# A nanobody against a DUF4911 domain protein

A tyrosine sits in a loop beside the helices that form this site on a DUF4911 domain-containing protein from Halobacteroidaceae. Every structure and effect described here is computed, not measured, and comes from how a predicted interface is rated.

The target: MTSTSIIKIKVPKQELAFIDKIIKAYEGLAMVTVIGTEGEIGLLRLEVTSGTKEDILKIIKDLQKKVNLEIVKK

The starting nanobody: EVQLVESGGGVVQPGGSLRLSCAASGSSFEIYVMAWYRQAPGKQRELVALIHFEDLIYSADSVKGRFTISRVNAKDTVYLQMNSLRPEDTALYYCYMLVPLRGSYLDYWGQGTLVTVSS

Structure prediction before any mutation:
Amino acid sequence: MTSTSIIKIKVPKQELAFIDKIIKAYEGLAMVTVIGTEGEIGLLRLEVTSGTKEDILKIIKDLQKKVNLEIVKK
Amino acid sequence: EVQLVESGGGVVQPGGSLRLSCAASGSSFEIYVMAWYRQAPGKQRELVALIHFEDLIYSADSVKGRFTISRVNAKDTVYLQMNSLRPEDTALYYCYMLVPLRGSYLDYWGQGTLVTVSS
């Protein structure tokens, strides 16, 4: 049984496709789903495992240096 | 239009080294992601190493400690230094580059350069 967890992030709507593609470039680290938009904010759902979560969080933290990206609590 | 020019592939003995390079010509845009992927016969393509911005480097577990990705800021060029090569590293190696575009993105793939590790 593989343990999985969900990370949700908010990005500016115009950055959705780019951020989605960047995360997918890491093939196999996360399953990424665009779950919608709220005004000018896009919502992404990242499904990770216990083995990939730390790597994904590092990638997100680095992306925050260039993109107004926010991790959603809960 | 960005055109990717790959070089550095070849035949090498186990334990040897190779340096792959890939240059993006015709680009006036900031390249956010540069990466190397590989595909061995009968296997799925896999990410080998990736660098984005200047700082973040990711390498697949199978090559950590042996392969190093780097880029040269002045020349939109990405390198893959491959040390301690093993027969299992034999594959077609592809250069990949990702460029942001307003509301979207552009990506580019090289044609691949063959690396063969054999006695």

Numbering runs sequentially along each chain, without an antibody scheme. The tyrosine is target Y26, and the nanobody initially meets it with L47, L50, H52 and Y58. Each candidate is made from, and compared with, the template, meaning the best design so far. Substitutions are always in the nanobody.

## CDR2 and the helix carrying D62

What does F53L do? Predicted binding is about the same, so the template stays. Phenylalanine rests against target K66, which leucine only grazes, suggesting that this contact contributes little.

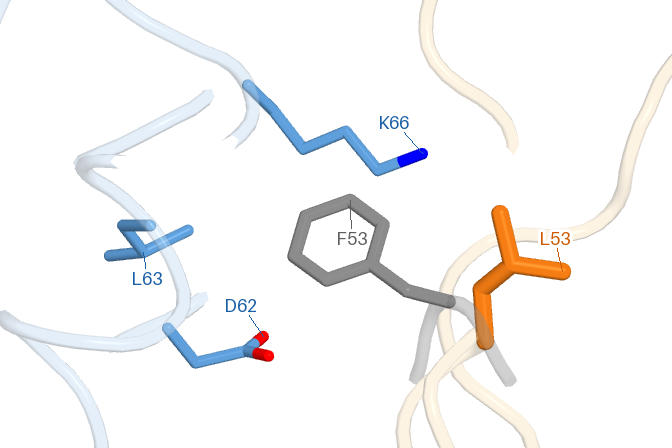
F53L near target D62, L63 and K66, with the old side chain gray, the new one orange and target residues blue. Each close-up shows one of several predicted models, with close polar atoms joined by dashes; the discussion ignores those that don't recur across predictions.

How do H52N and E54T fare together? Computed binding goes up, and both enter the template. Histidine hydrogen-bonded to target Y26 and D62, while asparagine keeps only the D62 bond in this model. Glutamate had no lasting contact, but threonine lies against D62 and hydrogen-bonds to it. Trading a negative charge for a hydroxyl plausibly suits this acidic neighbour, though neither substitution can be credited alone.

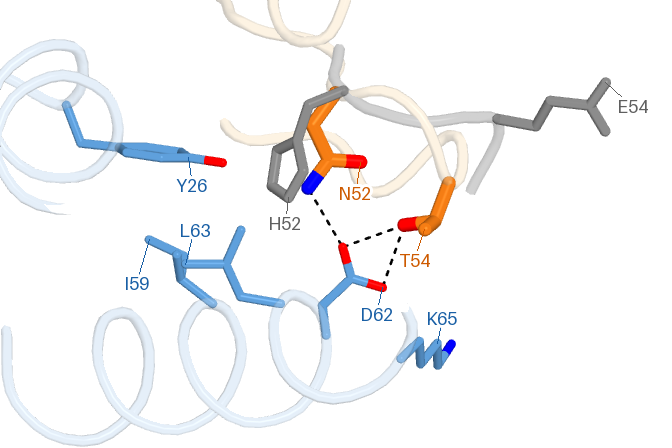
H52N and E54T with target Y26, I59, D62, L63 and K65.

What about F53Y with Y105F, in CDR3? The candidate ranks level with the template and is set aside. Y53 gains a hydrogen bond to the target's D62 backbone and keeps K66, but loses L63. F105 covers target A17, F18 and K21 just as tyrosine did, so that hydroxyl seems dispensable.

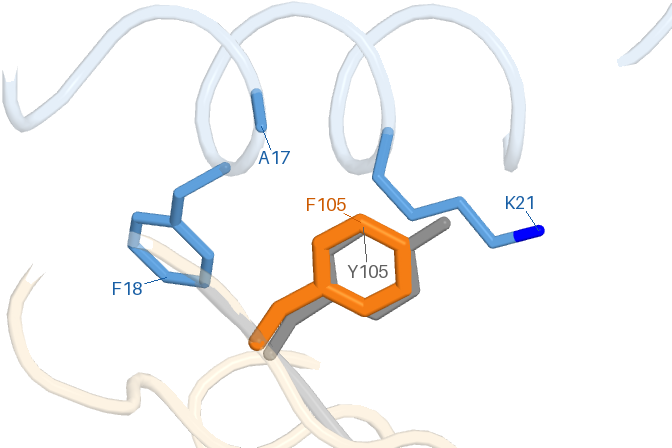
Y105F with target A17, F18 and K21.

## Around the Y26 loop

What follows from L50G? Predicted binding is far weaker, and the model cannot place the nanobody reliably. Leucine lies against target A25 and Y26. Glycine has no side chain, so it probably leaves a gap in this hydrophobic contact.

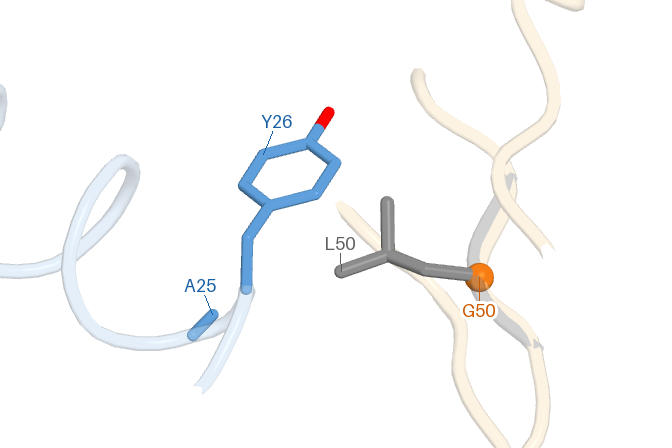
L50G laid onto the earlier pose, with target A25 and Y26.

How does Y58L do alongside G103Y? The pair ranks much worse, with no dependable binding geometry. Y58 in CDR2 spans target Y26, L29 and D55, whereas G103 in CDR3 only brushes target Q14. Either the lost ring or the added bulk could be responsible.

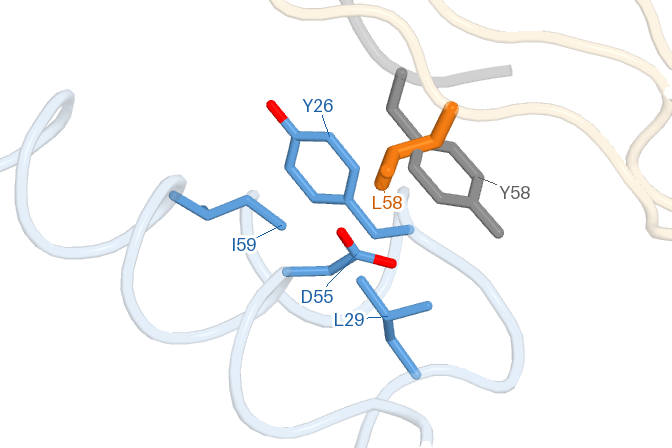
Y58L with target Y26, L29, D55 and I59.

What happens with N52Y? Computed binding goes down. Asparagine's hydrogen bond to target D62 gives way to one with the I22 backbone, and the ring settles against I22 and I59. Meanwhile, nanobody L56 loses target D62 and nanobody Y58 loses target L29, so the larger residue seems to make room at its neighbours' expense.

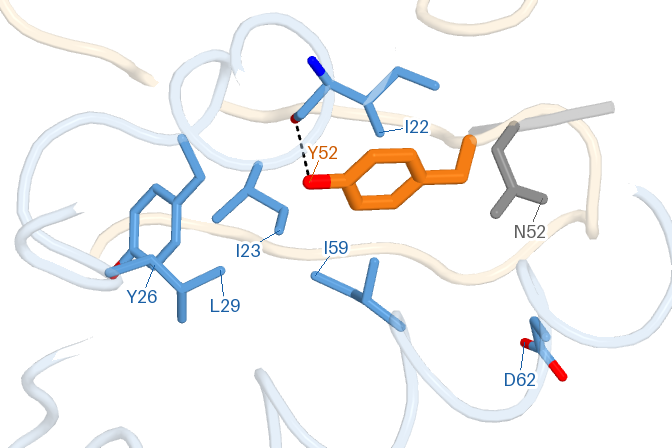
N52Y with target I22, I23, Y26, L29, I59 and D62.

And Y58N? This candidate is predicted to bind far worse, and its placement is uncertain. A short polar amide probably cannot cover target Y26, L29 and D55 as the ring does.

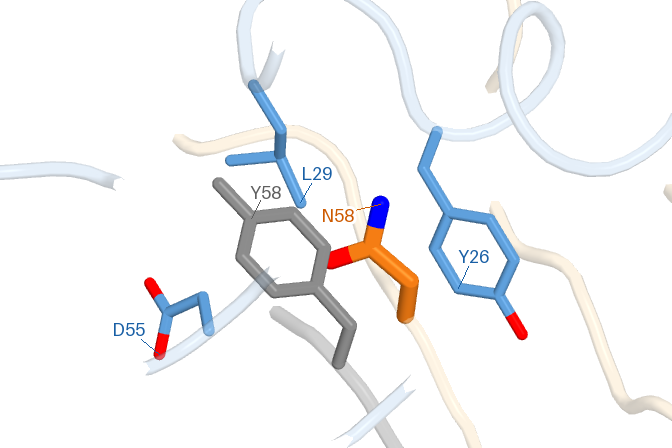
Y58N with target Y26, L29 and D55.

What does Y58L do by itself? Computed binding again drops sharply, without a trustworthy pose. This substitution is therefore enough to account for the earlier result with G103Y. Hydrophobicity alone apparently does not satisfy the surface around target Y26 and L29.

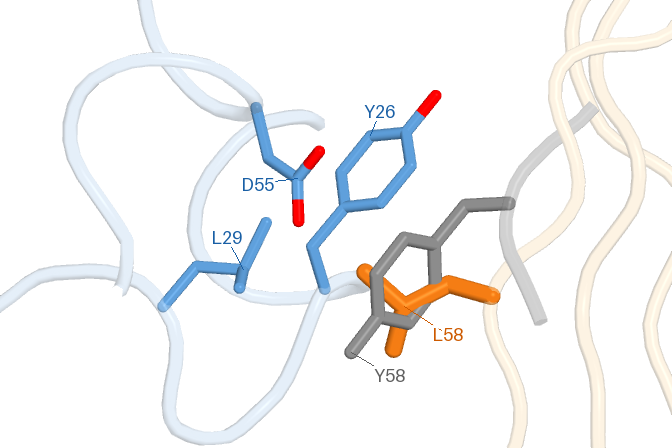
Y58L with target Y26, L29 and D55.

How does L56V combine with Y58I? The candidate ranks far worse and finds no settled position. L56 lay along target K58, I59 and D62, and valine has less reach. Isoleucine also removes the ring at 58, so the cost of L56V remains unknown.

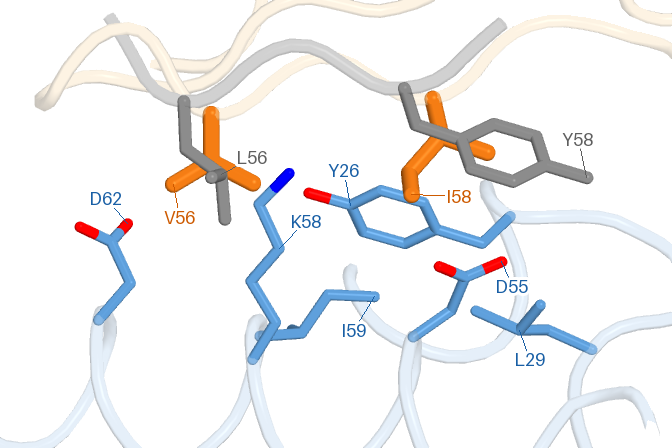
L56V and Y58I with target Y26, L29, D55, K58, I59 and D62.

## CDR3 and CDR2 across the site

What comes of Y96D, at the base of CDR3? Predicted binding is much weaker, and the docking becomes unreliable. Tyrosine only skims target K21 and A25, so its contacts do not explain the size of the loss. It may support the loop, or a charge may be costly in this sheltered spot.

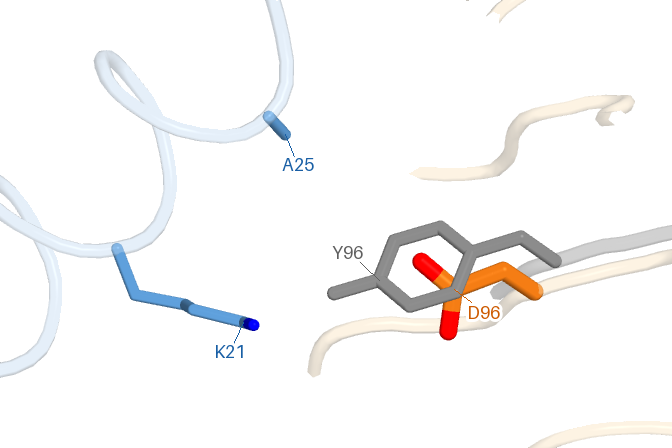
Y96D with target K21 and A25.

What of L50Y with G103K? Computed binding falls steeply, leaving no credible arrangement. Tyrosine may crowd the space leucine fills against target A25 and Y26. Lysine near target Q14 could also disturb a loop shape that glycine permits, and the effects cannot be separated.

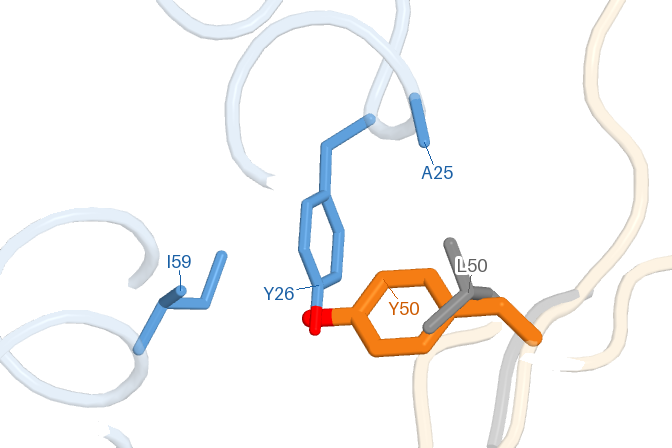
L50Y laid onto the earlier pose, with target A25, Y26 and I59.

Where do G103N and Y105E lead? The pair is predicted to bind much worse, with the pose in doubt. Glutamate might pair with target K21, but it gives up the ring covering A17, F18 and K21. That is a plausible cause, although replacing the glycine near Q14 may contribute.

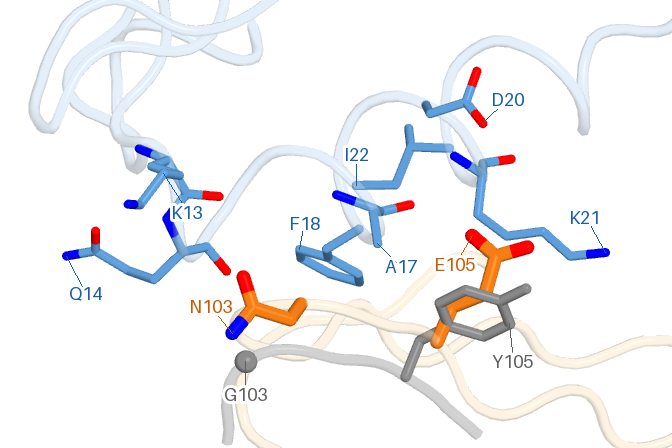
G103N and Y105E laid onto the earlier pose, with target K13, Q14, A17, F18, D20, K21 and I22.

How does Y58K compare? It ranks far worse and yields no reliable complex, even though lysine could in principle pair with target D55. Like asparagine, leucine and isoleucine, it lacks a broad, flat face, which is probably what target Y26 and L29 favor.

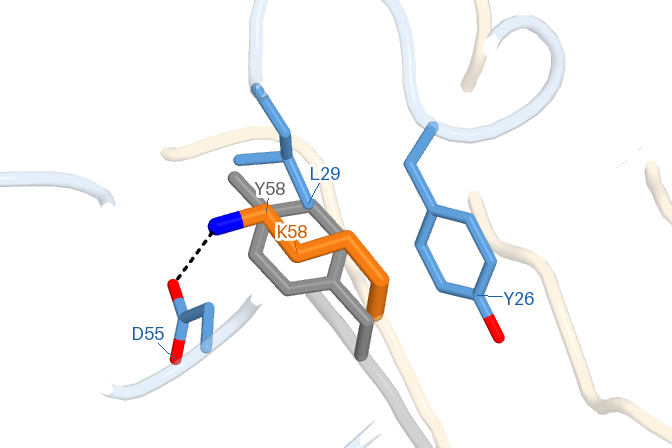
Y58K with target Y26, L29 and D55.

What is the effect of L98Q? Predicted binding is far weaker, and the nanobody's position is unresolved. Leucine nestles among target F18, K21 and I22. Glutamine is similar in size but polar, so the loss likely reflects burying an amide against a greasy surface.

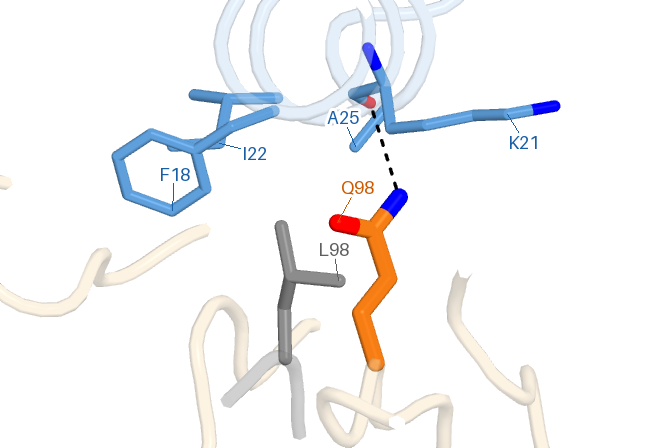
L98Q with target F18, K21, I22 and A25.

## The CDR loops around F18 and D62

What does Y32L bring to CDR1? The candidate ranks better and becomes the template. Leucine touches target F18 as tyrosine did, and nanobody F53 now reaches target I22. The smaller side chain may let the neighbouring loop settle closer.

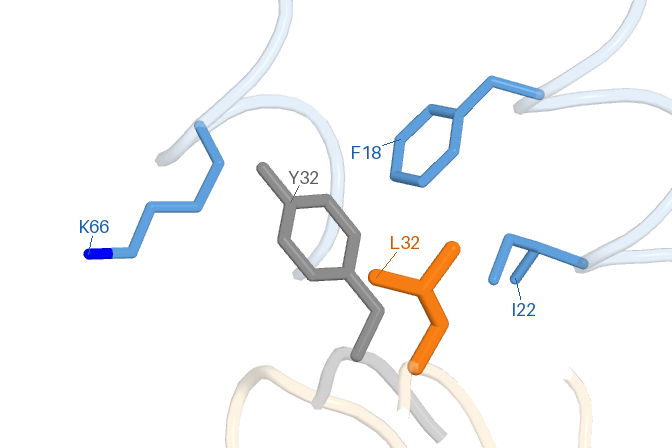
Y32L with target F18, I22 and K66.

How does N52F fare? Computed binding goes down heavily, and no convincing pose emerges. In the current template, asparagine hydrogen-bonds to target Y26, which phenylalanine's side chain cannot do. Together with N52Y, this suggests that a large ring fits poorly here, especially one without a polar group.

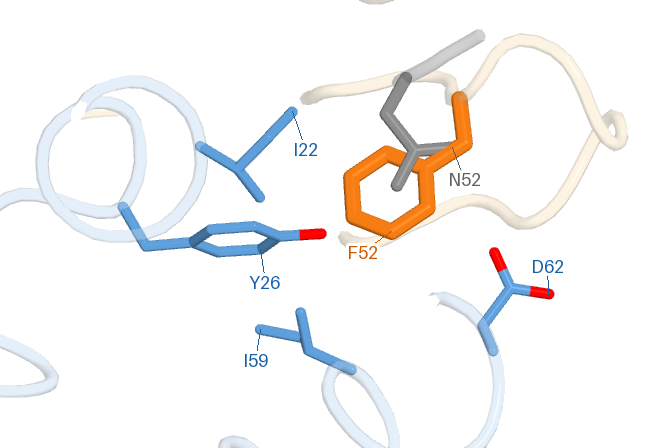
N52F with target I22, Y26, I59 and D62.

And L106E, in CDR3? Predicted binding is essentially unchanged, and the template keeps leucine. Neither residue makes a persistent target contact, which may be why a charge is tolerated.

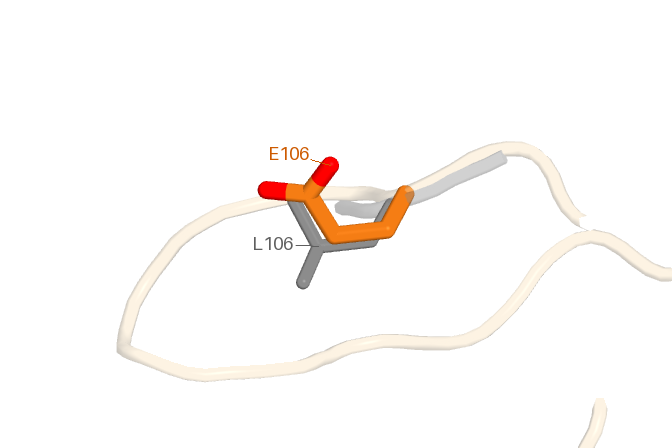
L106E, with no target residue close enough to draw.

What happens with T54R? The candidate is predicted to bind far worse. Threonine's hold on target D62 is lost, and arginine forms a salt bridge with target E15 in a shifted pose. Nanobody N52 loses target Y26, while nanobody F53 leaves target F18 and I22. The long side chain probably does not fit the original arrangement, despite a charge that complements D62.

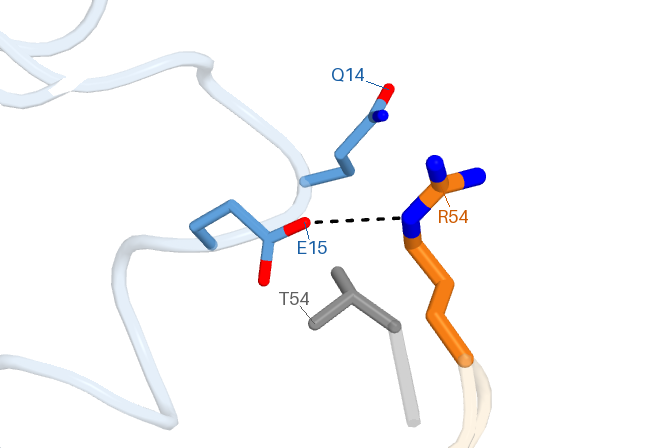
T54R with target Q14 and E15, the old binder laid onto the new pose.

What does P100Y do in CDR3? Predicted binding is stronger, and the substitution is kept. Neither proline in this template nor tyrosine touches the target consistently, so direct contacts do not explain the gain. Elsewhere, nanobody T54 gains target K66 and nanobody Y96 closes against target A25, perhaps because removing proline lets the loop adjust.

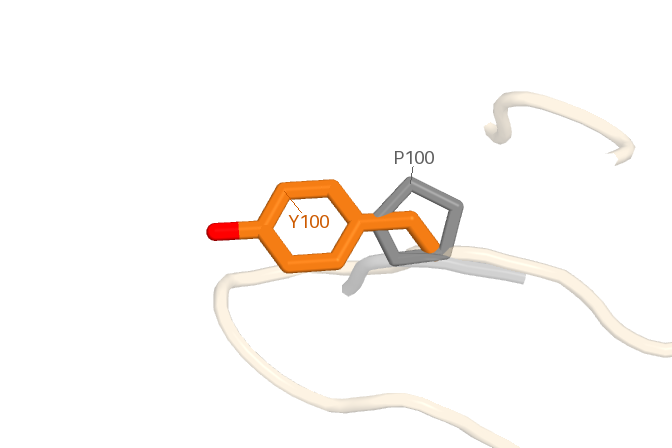
P100Y, with no target residue close enough to draw.

## The whole interface

The best design carries Y32L, H52N, E54T and P100Y. It ranks far better than the start, and its predicted interface is confident.

Its sequence: EVQLVESGGGVVQPGGSLRLSCAASGSSFEILVMAWYRQAPGKQRELVALINFTDLIYSADSVKGRFTISRVNAKDTVYLQMNSLRPEDTALYYCYMLVYLRGSYLDYWGQGTLVTVSS

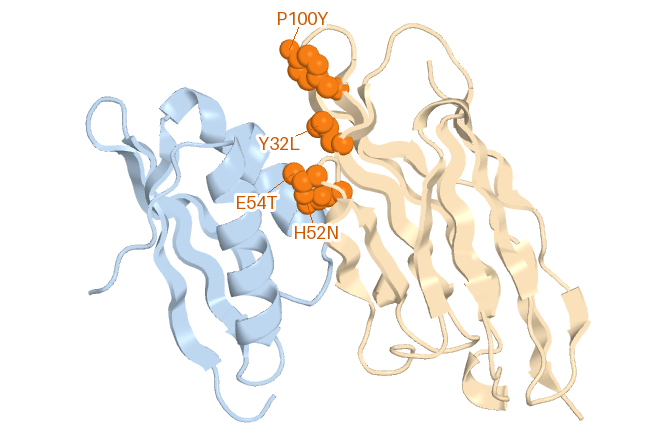
The final complex, with the target pale blue, the nanobody pale orange and side chains that differ from the start as orange spheres.

The predictions favor hydrophobic cover for the target's Y26 loop and the adjoining helix. That means tyrosine at nanobody position 58 against target Y26 and L29, leucine at 50 against A25 and Y26, and leucine at 98 against K21 and I22. Over target F18, they favor leucine rather than tyrosine at 32 and, less certainly, an aromatic ring at 105. Tyrosine is also preferred at 96 and 100, possibly for indirect reasons.

Near target Y26 and D62, the models favor compact hydrogen-bonding residues, N52 and T54. The framework's R45 and CDR3's D107 form salt bridges with target E27 and K21, and framework Y37 bonds to the A25 backbone, though these are untested. Positions 53 and 106 tolerate the changes tried, while L56 and G103 are never varied alone.

The predictions argue against removing the ring at 58, emptying position 50, placing a polar residue at 98 or an acid at 96, and putting large rings at 52 or arginine at 54.